Mutating a nanobody against a DUF2442 domain-containing protein

The target is a DUF2442 domain-containing protein from unclassified Candidatus Hydrogenedentes.

Target sequence: MIRIVEAKAHDDYTVSLVFEDGVQGVVDLSHLKDKGLFHAWSDKTFFLSLQLGGDGALRWGEDIEICPDALYLRVTGKTPEDLFSIPIPETTHA

Starting nanobody, numbered sequentially along the chain: QVQLQESGGGLVQAGGSLRLSCAASGSTVSTDMVGWYRQAPGKQREFVAISYREYTKYAGSVKGRFTISRDNAKNTVYLQMNSLEPEDTAVYYCNVDQGWLRYWGQGTQVTVSA

Folding the sequences together gives this model.
């Protein structure tokens, strides 16, 4: 639902983010690095290869896509329920 | 691992209705955040609807015409699409967010003819 419009990975396993509504923040993802699919981030070059998808989600390779809503909640301290009170940002060409 | 299977797409005339289904495994639609997105040719995937517990939210372009729902016993998510317009033509994808990860189905084509 929420879209990321800029993202940058750093070698301390943080990601800098700008959301479509102008919210900005840095999220520490280091706690995930040894869990399940995220074990691939043990290769730091792979972690740094973060791509922002056209749908506003973060991707690493073909198997890892992080939910932009989860990142938004982490940056803002909001709850999942709060997402349903937030207006969906519009573009001029929706 | 979470797997999602969409069905129910097809060709329909403007003003018609379709119901899309998304059967989920490896997730629990009653407690996970679930949704529908769509992608028209040459466009980026765009938000359509999301459901979390008793909360729902819709894109402005579909509000009042589309309804997301769940059947928890079947672990299945639905999108009821009424008053379809040619602009609704797209591949429709369901998604489930589990923890940090977002999972997608393969998509189902919806084509609305004038």
């Amino acid at each position: 639902m929420i879209r990321i419009v800029e993202a940058k990975a750093h070698d301390d396993y943080t990601v800098s983010l700008v959301f479509e509504d102008g919210v900005q923040g840095v999220v520490d993802l280091s706690h995930l690095k040894d869990k399940g699919l995220f074990h691939a981030w043990s290769d730091k070059t792979f972690f740094l290869s973060l791509q922002l998808g056209g749908d506003g989600a973060l991707r690493w390779g073909e198997d890892i896509e992080i939910c932009p809503d989860a990142l938004y909640l982490r940056v803002t301290g909001k709850t999942p329920e709060d997402l349903f009170s937030i207006p969906i940002p519009e573009t001029t060409h929706a | 691992q979470v797997q999602l299977q969409e069905s129910g797409g097809g060709l329909v005339q403007a003003g018609g209705s379709l119901r899309l289904s998304c059967a989920a495994s490896g997730s629990t639609v009653s407690t996970d955040m679930v949704g529908w997105y769509r992608q028209a040719p040459g466009k980026q995937r765009e938000f359509v609807a999301i459901s979390y517990r008793e909360y729902t939210k819709y894109a402005g372009s579909v509000k009042g015409r589309f309804t997301i729902s769940r059947d928890n016993a079947k672990n299945t998510v639905y999108l009821q699409m009424n008053s379809l317009e040619p602009e609704d033509t797209a591949v429709y994808y369901c998604n489930v967010d589990q923890g940090w990860l977002r999972y997608w189905g393969q998509g189902t084509q919806v084509t609305v003819s004038a």

All structures and changes in binding here are computed predictions, not measurements.

1. Problem: In the nanobody, CDR2 Arg53 forms a salt bridge with target Glu81, and Tyr55 touches Glu81 and Phe84. CDR3 Asp97 meets target Cys67, while Trp100 fills a largely hydrophobic pocket including Leu29, Leu32, Ile66 and Leu71. Classify Arg53→Leu + Tyr55→Thr + Asp97→Gly + Trp100→Asn by predicted affinity. Solution: Strongly affinity-reducing. No reliable complex emerges. Small, polar asparagine probably suits the pocket poorly, though any of the mutations could contribute.

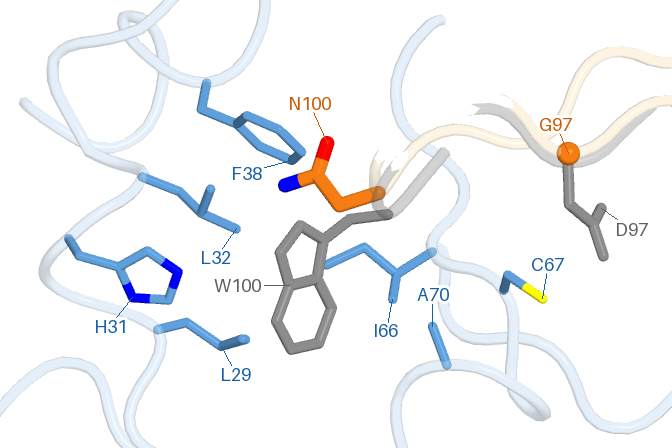
Trp100→Asn and Asp97→Gly overlaid on the parent's pose near target Leu32, Ile66 and Cys67, with old side chains gray, new ones orange and target residues blue. Dashes in these pictures mark polar contacts in a single prediction; the text goes by what most predictions agree on, which may be fewer bonds.

2. Problem: CDR3 Arg102 lies along target Glu65 and Cys67 and forms a salt bridge with Asp69. Should Arg102→Lys go into affinity maturation? Solution: No; it is predicted to undermine binding. Lysine keeps the backbone hydrogen bond to Glu65 and reaches Pro68, but loses the salt bridge. Positive charge alone apparently cannot reproduce arginine's fit.

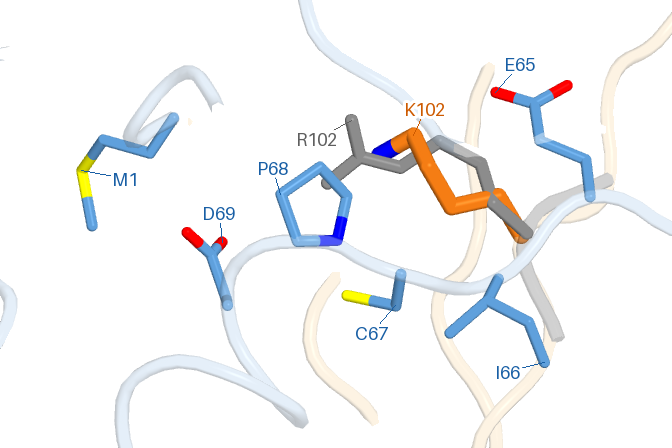
Arg102→Lys beside target Glu65, Cys67, Pro68 and Asp69.

3. Problem: The parent's Arg53 and Tyr55 still engage target Glu81, Trp100 occupies the pocket, and Asp97 sits near negatively charged target Asp69. Is Arg53→Gly + Tyr55→Leu + Asp97→Val + Trp100→Leu likely to harm binding? Solution: No, it is likely beneficial, and this candidate becomes the parent. Gly53 gives up its salt bridge, Leu55 adds target Pro80, and Leu100 retains Ile66, Ala70, Leu71 and Arg74. Nanobody Arg102 switches its pairing to target Asp55 and Glu65. Val97 may help by removing charge repulsion, but no mutation can be credited individually.

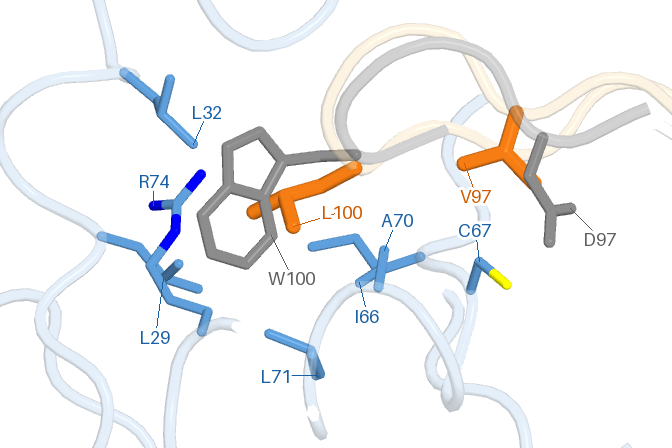
Trp100→Leu and Asp97→Val among target Ile66, Cys67, Ala70, Leu71 and Arg74.

4. Problem: Leu55 rests against target Pro80, Glu81 and Phe84, while CDR3 Tyr103 grazes Leu37. Judge Leu55→Met + Tyr103→Trp: does predicted binding drop? Solution: Yes, it drops. Methionine keeps the same partners and tryptophan leans more firmly on Leu37. Elsewhere, nanobody Leu100 loses target Leu71 and nanobody Met33 loses Asp69, hinting at poorer overall seating.

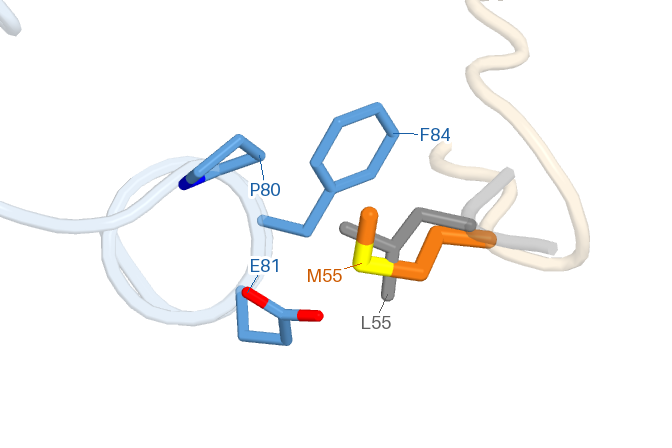
Leu55→Met against target Pro80, Glu81 and Phe84.

5. Problem: Leu100 reaches target Leu71 and Arg74, and Arg102 pairs with Asp55 and Glu65. How would Leu100→Val + Arg102→Leu change engagement? Solution: It is predicted to weaken greatly. Both backbone hydrogen bonds survive, but the salt bridges vanish and valine falls short of Leu71 and Arg74. An underfilled pocket is a plausible cause.

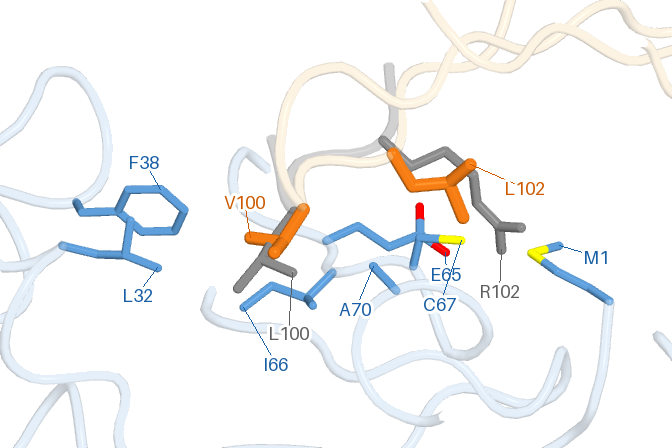
Leu100→Val and Arg102→Leu near target Glu65, Ile66, Cys67 and Ala70.

6. Problem: CDR2 Tyr52 covers target Pro80 and Phe84, and Leu100 sits in the pocket. Classify Tyr52→Ser + Leu100→Gly by predicted affinity. Solution: Strongly affinity-reducing. The candidate cannot be placed dependably on the target, probably because it strips hydrophobic bulk from two separate patches.

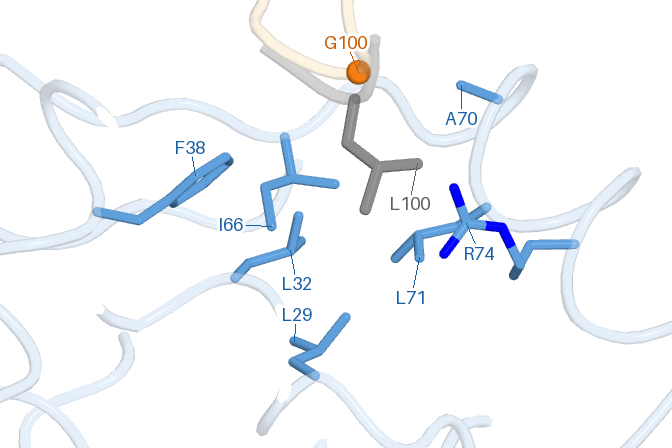
Leu100→Gly overlaid on the parent's pose near target Ile66, Ala70, Leu71 and Arg74.

7. Problem: CDR1 Asp32 has no stable partner, Leu55 touches target Pro80, Val97 meets Cys67, and Leu100 contacts Ile66. Should Asp32→Asn + Leu55→Tyr + Val97→Ser + Leu100→Trp go into maturation? Solution: No; it is expected to undermine binding severely. Asn32 stays unengaged, Tyr55 loses Pro80, and Ser97 keeps Cys67. Trp100 gains Leu29 and Leu32 but loses Ile66. Restoring the aromatics while making position 97 polar may undo the earlier gain.

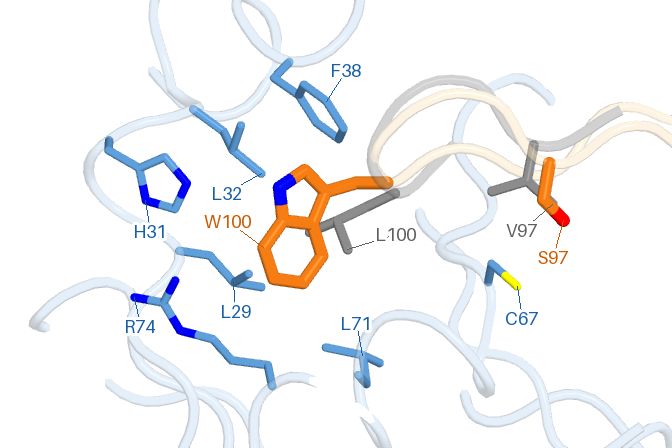
Leu100→Trp and Val97→Ser near target Leu29, Leu32, Cys67 and Leu71.

8. Problem: Arg102 forms salt bridges with target Asp55 and Glu65 but also lies near positively charged Arg59. Is Arg102→Met likely to harm binding? Solution: No, it is likely neutral, and the parent keeps arginine. Methionine preserves the backbone bond to Glu65 and lies along Glu65, Ile66 and Cys67. Added packing and relief from repulsion may offset the lost bridges, so charge looks dispensable here.

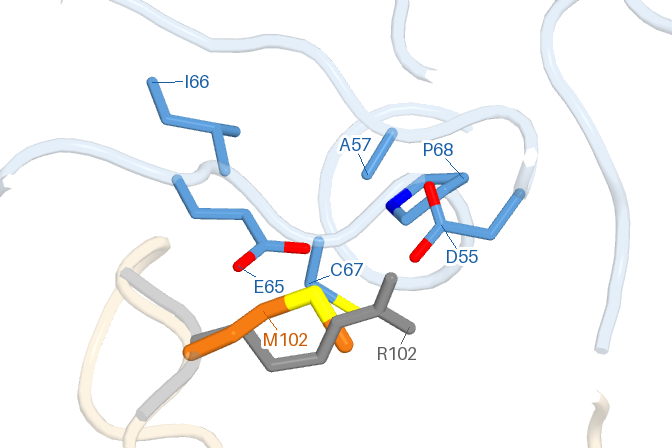
Arg102→Met near target Asp55, Glu65, Ile66 and Cys67.

9. Problem: CDR1 Met33 touches target Asp69, Leu55 covers Pro80, Glu81 and Phe84, Val97 meets Cys67, and CDR3 Gln98 has no lasting contact. Judge Met33→Phe + Leu55→Arg + Val97→Ile + Gln98→Glu: does predicted binding drop? Solution: Yes, steeply. No trustworthy binding arrangement emerges, so contacts cannot identify the cause. The new charges are suspects, particularly arginine on a partly hydrophobic patch.

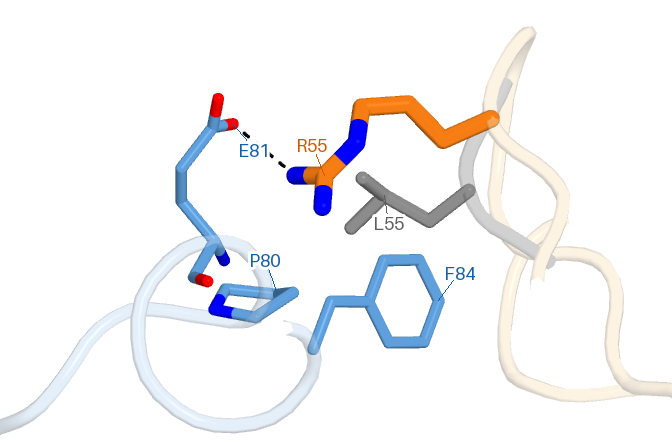
Leu55→Arg beside target Pro80, Glu81 and Phe84.

10. Problem: CDR2 Thr56 brushes target Phe84, and Lys57 touches Met1, Phe84 and Ile88. Leu100 and Arg102 hold the target's Glu65–Cys67 stretch. How would Thr56→Asp + Lys57→Arg + Leu100→Ser + Arg102→Phe change engagement? Solution: It is predicted to weaken sharply, leaving the binding position uncertain. Serine fits the pattern of small residues faring badly at position 100, though never as lone mutations.

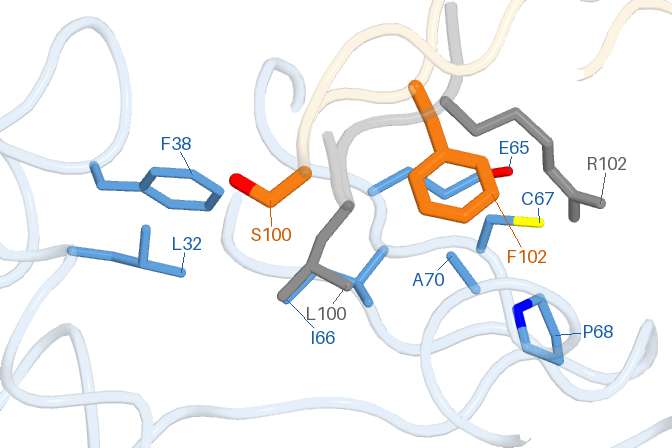
Arg102→Phe and Leu100→Ser overlaid on the parent's pose near target Glu65, Ile66, Cys67 and Ala70.

11. Problem: Met33 contacts only target Asp69. Classify Met33→Phe by predicted affinity. Solution: Affinity-enhancing, and it enters the parent. The ring keeps Asp69 and adds Ala70, Leu73, Leu83 and Phe84, apparently filling a hydrophobic hollow between target helices. Candidate 9 contained this same mutation, showing how companions can mask a useful change.

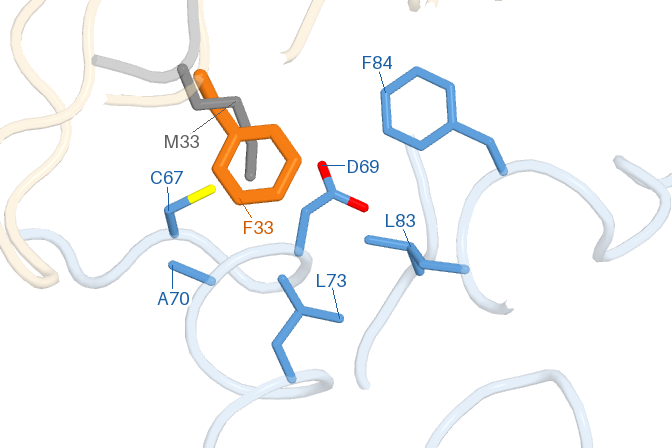
Met33→Phe among target Asp69, Ala70, Leu73, Leu83 and Phe84.

12. Problem: Phe33 occupies that hollow and Leu55 touches target Pro80, while CDR2 Tyr58 and CDR3 Tyr103 skim Ile88 and Leu37, respectively. Should Phe33→Tyr + Leu55→Trp + Tyr58→Asn + Tyr103→Arg go into maturation? Solution: No; it is predicted to undermine binding. Tyr33 hydrogen-bonds to Asp69 but abandons the hydrophobic partners. Trp55 loses Pro80, Asn58 disengages, and Arg103 stays marginal. The new bond probably cannot repay the lost packing.

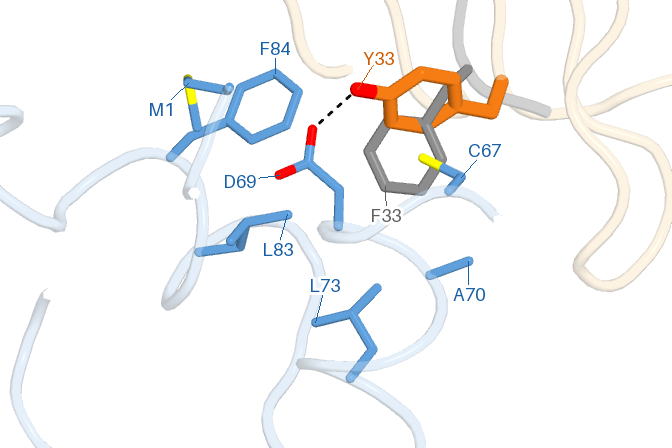
Phe33→Tyr near target Cys67, Asp69, Leu73, Leu83 and Phe84.

13. Problem: Tyr52 lies on target Pro80 and Phe84, which Thr56 also brushes. Is Tyr52→Thr + Thr56→Ala likely to harm binding? Solution: Yes, it is likely harmful. Both positions keep their partners, although nanobody Ile50 loses target Met1. Threonine may cover the patch less fully than an aromatic ring.

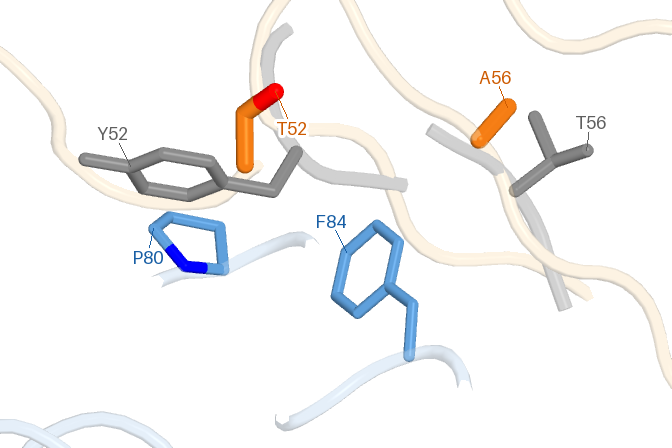
Tyr52→Thr and Thr56→Ala beside target Pro80 and Phe84.

14. Problem: CDR2 Ser51 lightly touches target Phe84, and Val97 meets Cys67. Judge Ser51→Asp + Val97→Asn: does predicted binding drop? Solution: Yes, substantially. Asp51 makes no steady contact, while Asn97 keeps Cys67. Nanobody Phe33 loses target Leu83 and Phe84, and framework Tyr37 loses its hydrogen bond to target Met1. The added polarity may unsettle neighbouring packing.

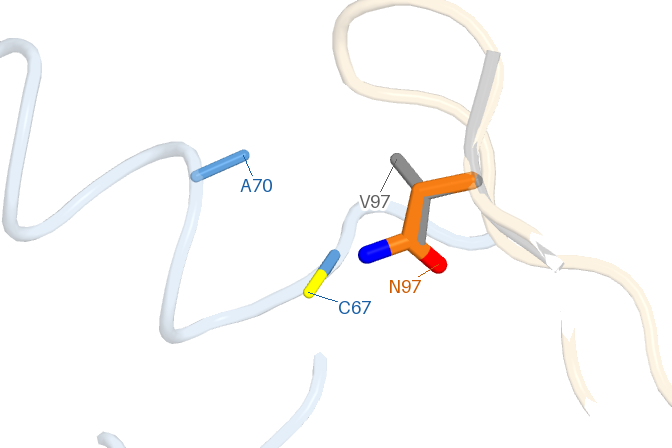
Val97→Asn near target Cys67 and Ala70.

15. Problem: Tyr52 covers target Pro80 and Phe84, while CDR3 Leu101 nestles against Leu37, Phe38 and Ile64. How would Tyr52→Arg + Leu101→Tyr change engagement? Solution: It is predicted to weaken greatly. Both retain their partners, and Tyr101 adds a hydrogen bond to target Asp63's backbone, although nanobody Arg102 loses packing against Glu65. Placing charged and polar groups on hydrophobic patches may be the cost.

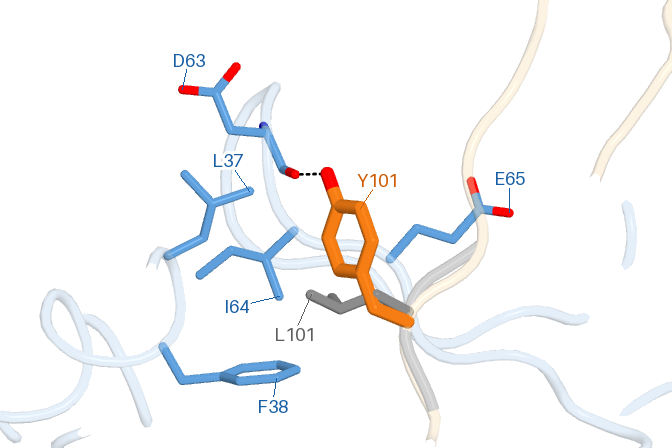
Leu101→Tyr among target Leu37, Phe38, Asp63 and Ile64.

16. Problem: CDR1 Thr31 has no stable partner. Lys57 touches target Met1, Phe84 and Ile88 and hydrogen-bonds to the Phe84 and Ile86 backbones. Classify Thr31→Ile + Lys57→His by predicted affinity. Solution: Affinity-enhancing; both are carried forward. Ile31 remains unengaged, and His57 keeps Met1 and Phe84, including the Phe84 bond, but loses Ile86 and Ile88. Nanobody Gln1 gains target Leu37. These contacts do not readily explain the improvement.

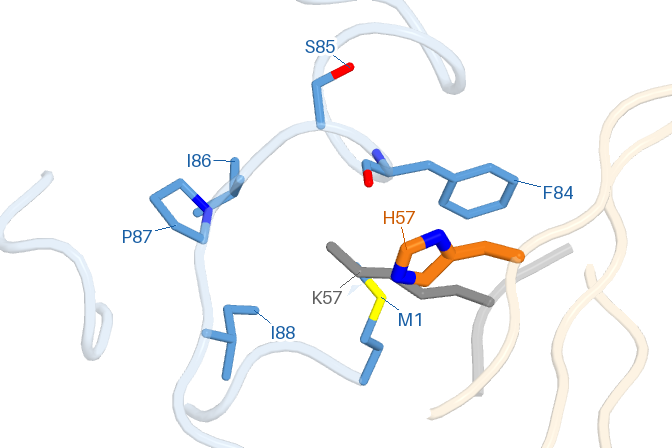
Lys57→His near target Met1, Phe84, Ile86 and Ile88.

17. Problem: CDR2 Ile50 and Tyr52 both touch target Phe84, Leu101 contacts Phe38 and Ile64, and Tyr103 grazes Leu37. Should Ile50→Val + Tyr52→Leu + Leu101→Met + Tyr103→Arg go into maturation? Solution: No; it is expected to undermine binding severely. Val50 keeps Phe84 but Leu52 loses it, Met101 trades Ile64 for Leu37, and Arg103 remains peripheral. Nanobody Phe33 also loses target Leu83 and Phe84, suggesting that the hydrophobic cluster loosens.

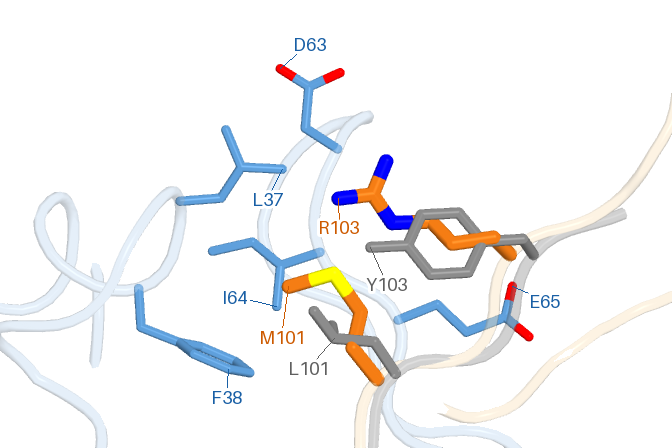
Leu101→Met and Tyr103→Arg near target Leu37, Phe38 and Ile64.

The best design is candidate 16, predicted to bind far better than the start. It carries Thr31→Ile + Met33→Phe + Arg53→Gly + Tyr55→Leu + Lys57→His + Asp97→Val + Trp100→Leu.

Final sequence: QVQLQESGGGLVQAGGSLRLSCAASGSTVSIDFVGWYRQAPGKQREFVAISYGELTHYAGSVKGRFTISRDNAKNTVYLQMNSLEPEDTAVYYCNVVQGLLRYWGQGTQVTVSA

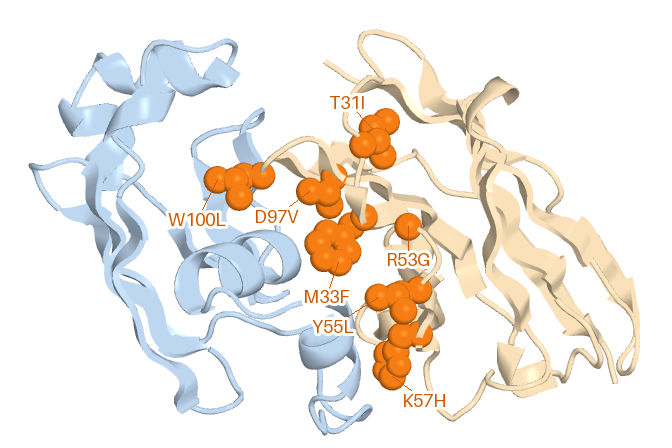
The final complex, with the target pale blue, the nanobody pale orange and side chains differing from the start as orange spheres.

The predictions favor hydrophobic coverage of two target regions. Around target Leu73, Pro80, Leu83 and Phe84, they favor nanobody Phe33, the only individually demonstrated gain, supported by Ile50, aromatic Tyr52, Leu55 and His57. Around target Phe38 and Ile64–Arg74, they favor nonpolar Val97 and leucines at 100 and 101. Nanobody positions 100 and 102 also supply backbone hydrogen bonds to target Cys67 and Glu65, with arginine or methionine acceptable at 102. Framework Tyr37 and Trp104 add hydrogen bonds to target Met1 and Glu65.

The predictions disfavor lysine at 102 in the starting design and, on evidence from combined mutations, small or polar residues at 100, polar residues at 97, and replacing Tyr52. They also argue against trading hydrophobic fit for an extra hydrogen bond, as tyrosine does at position 33.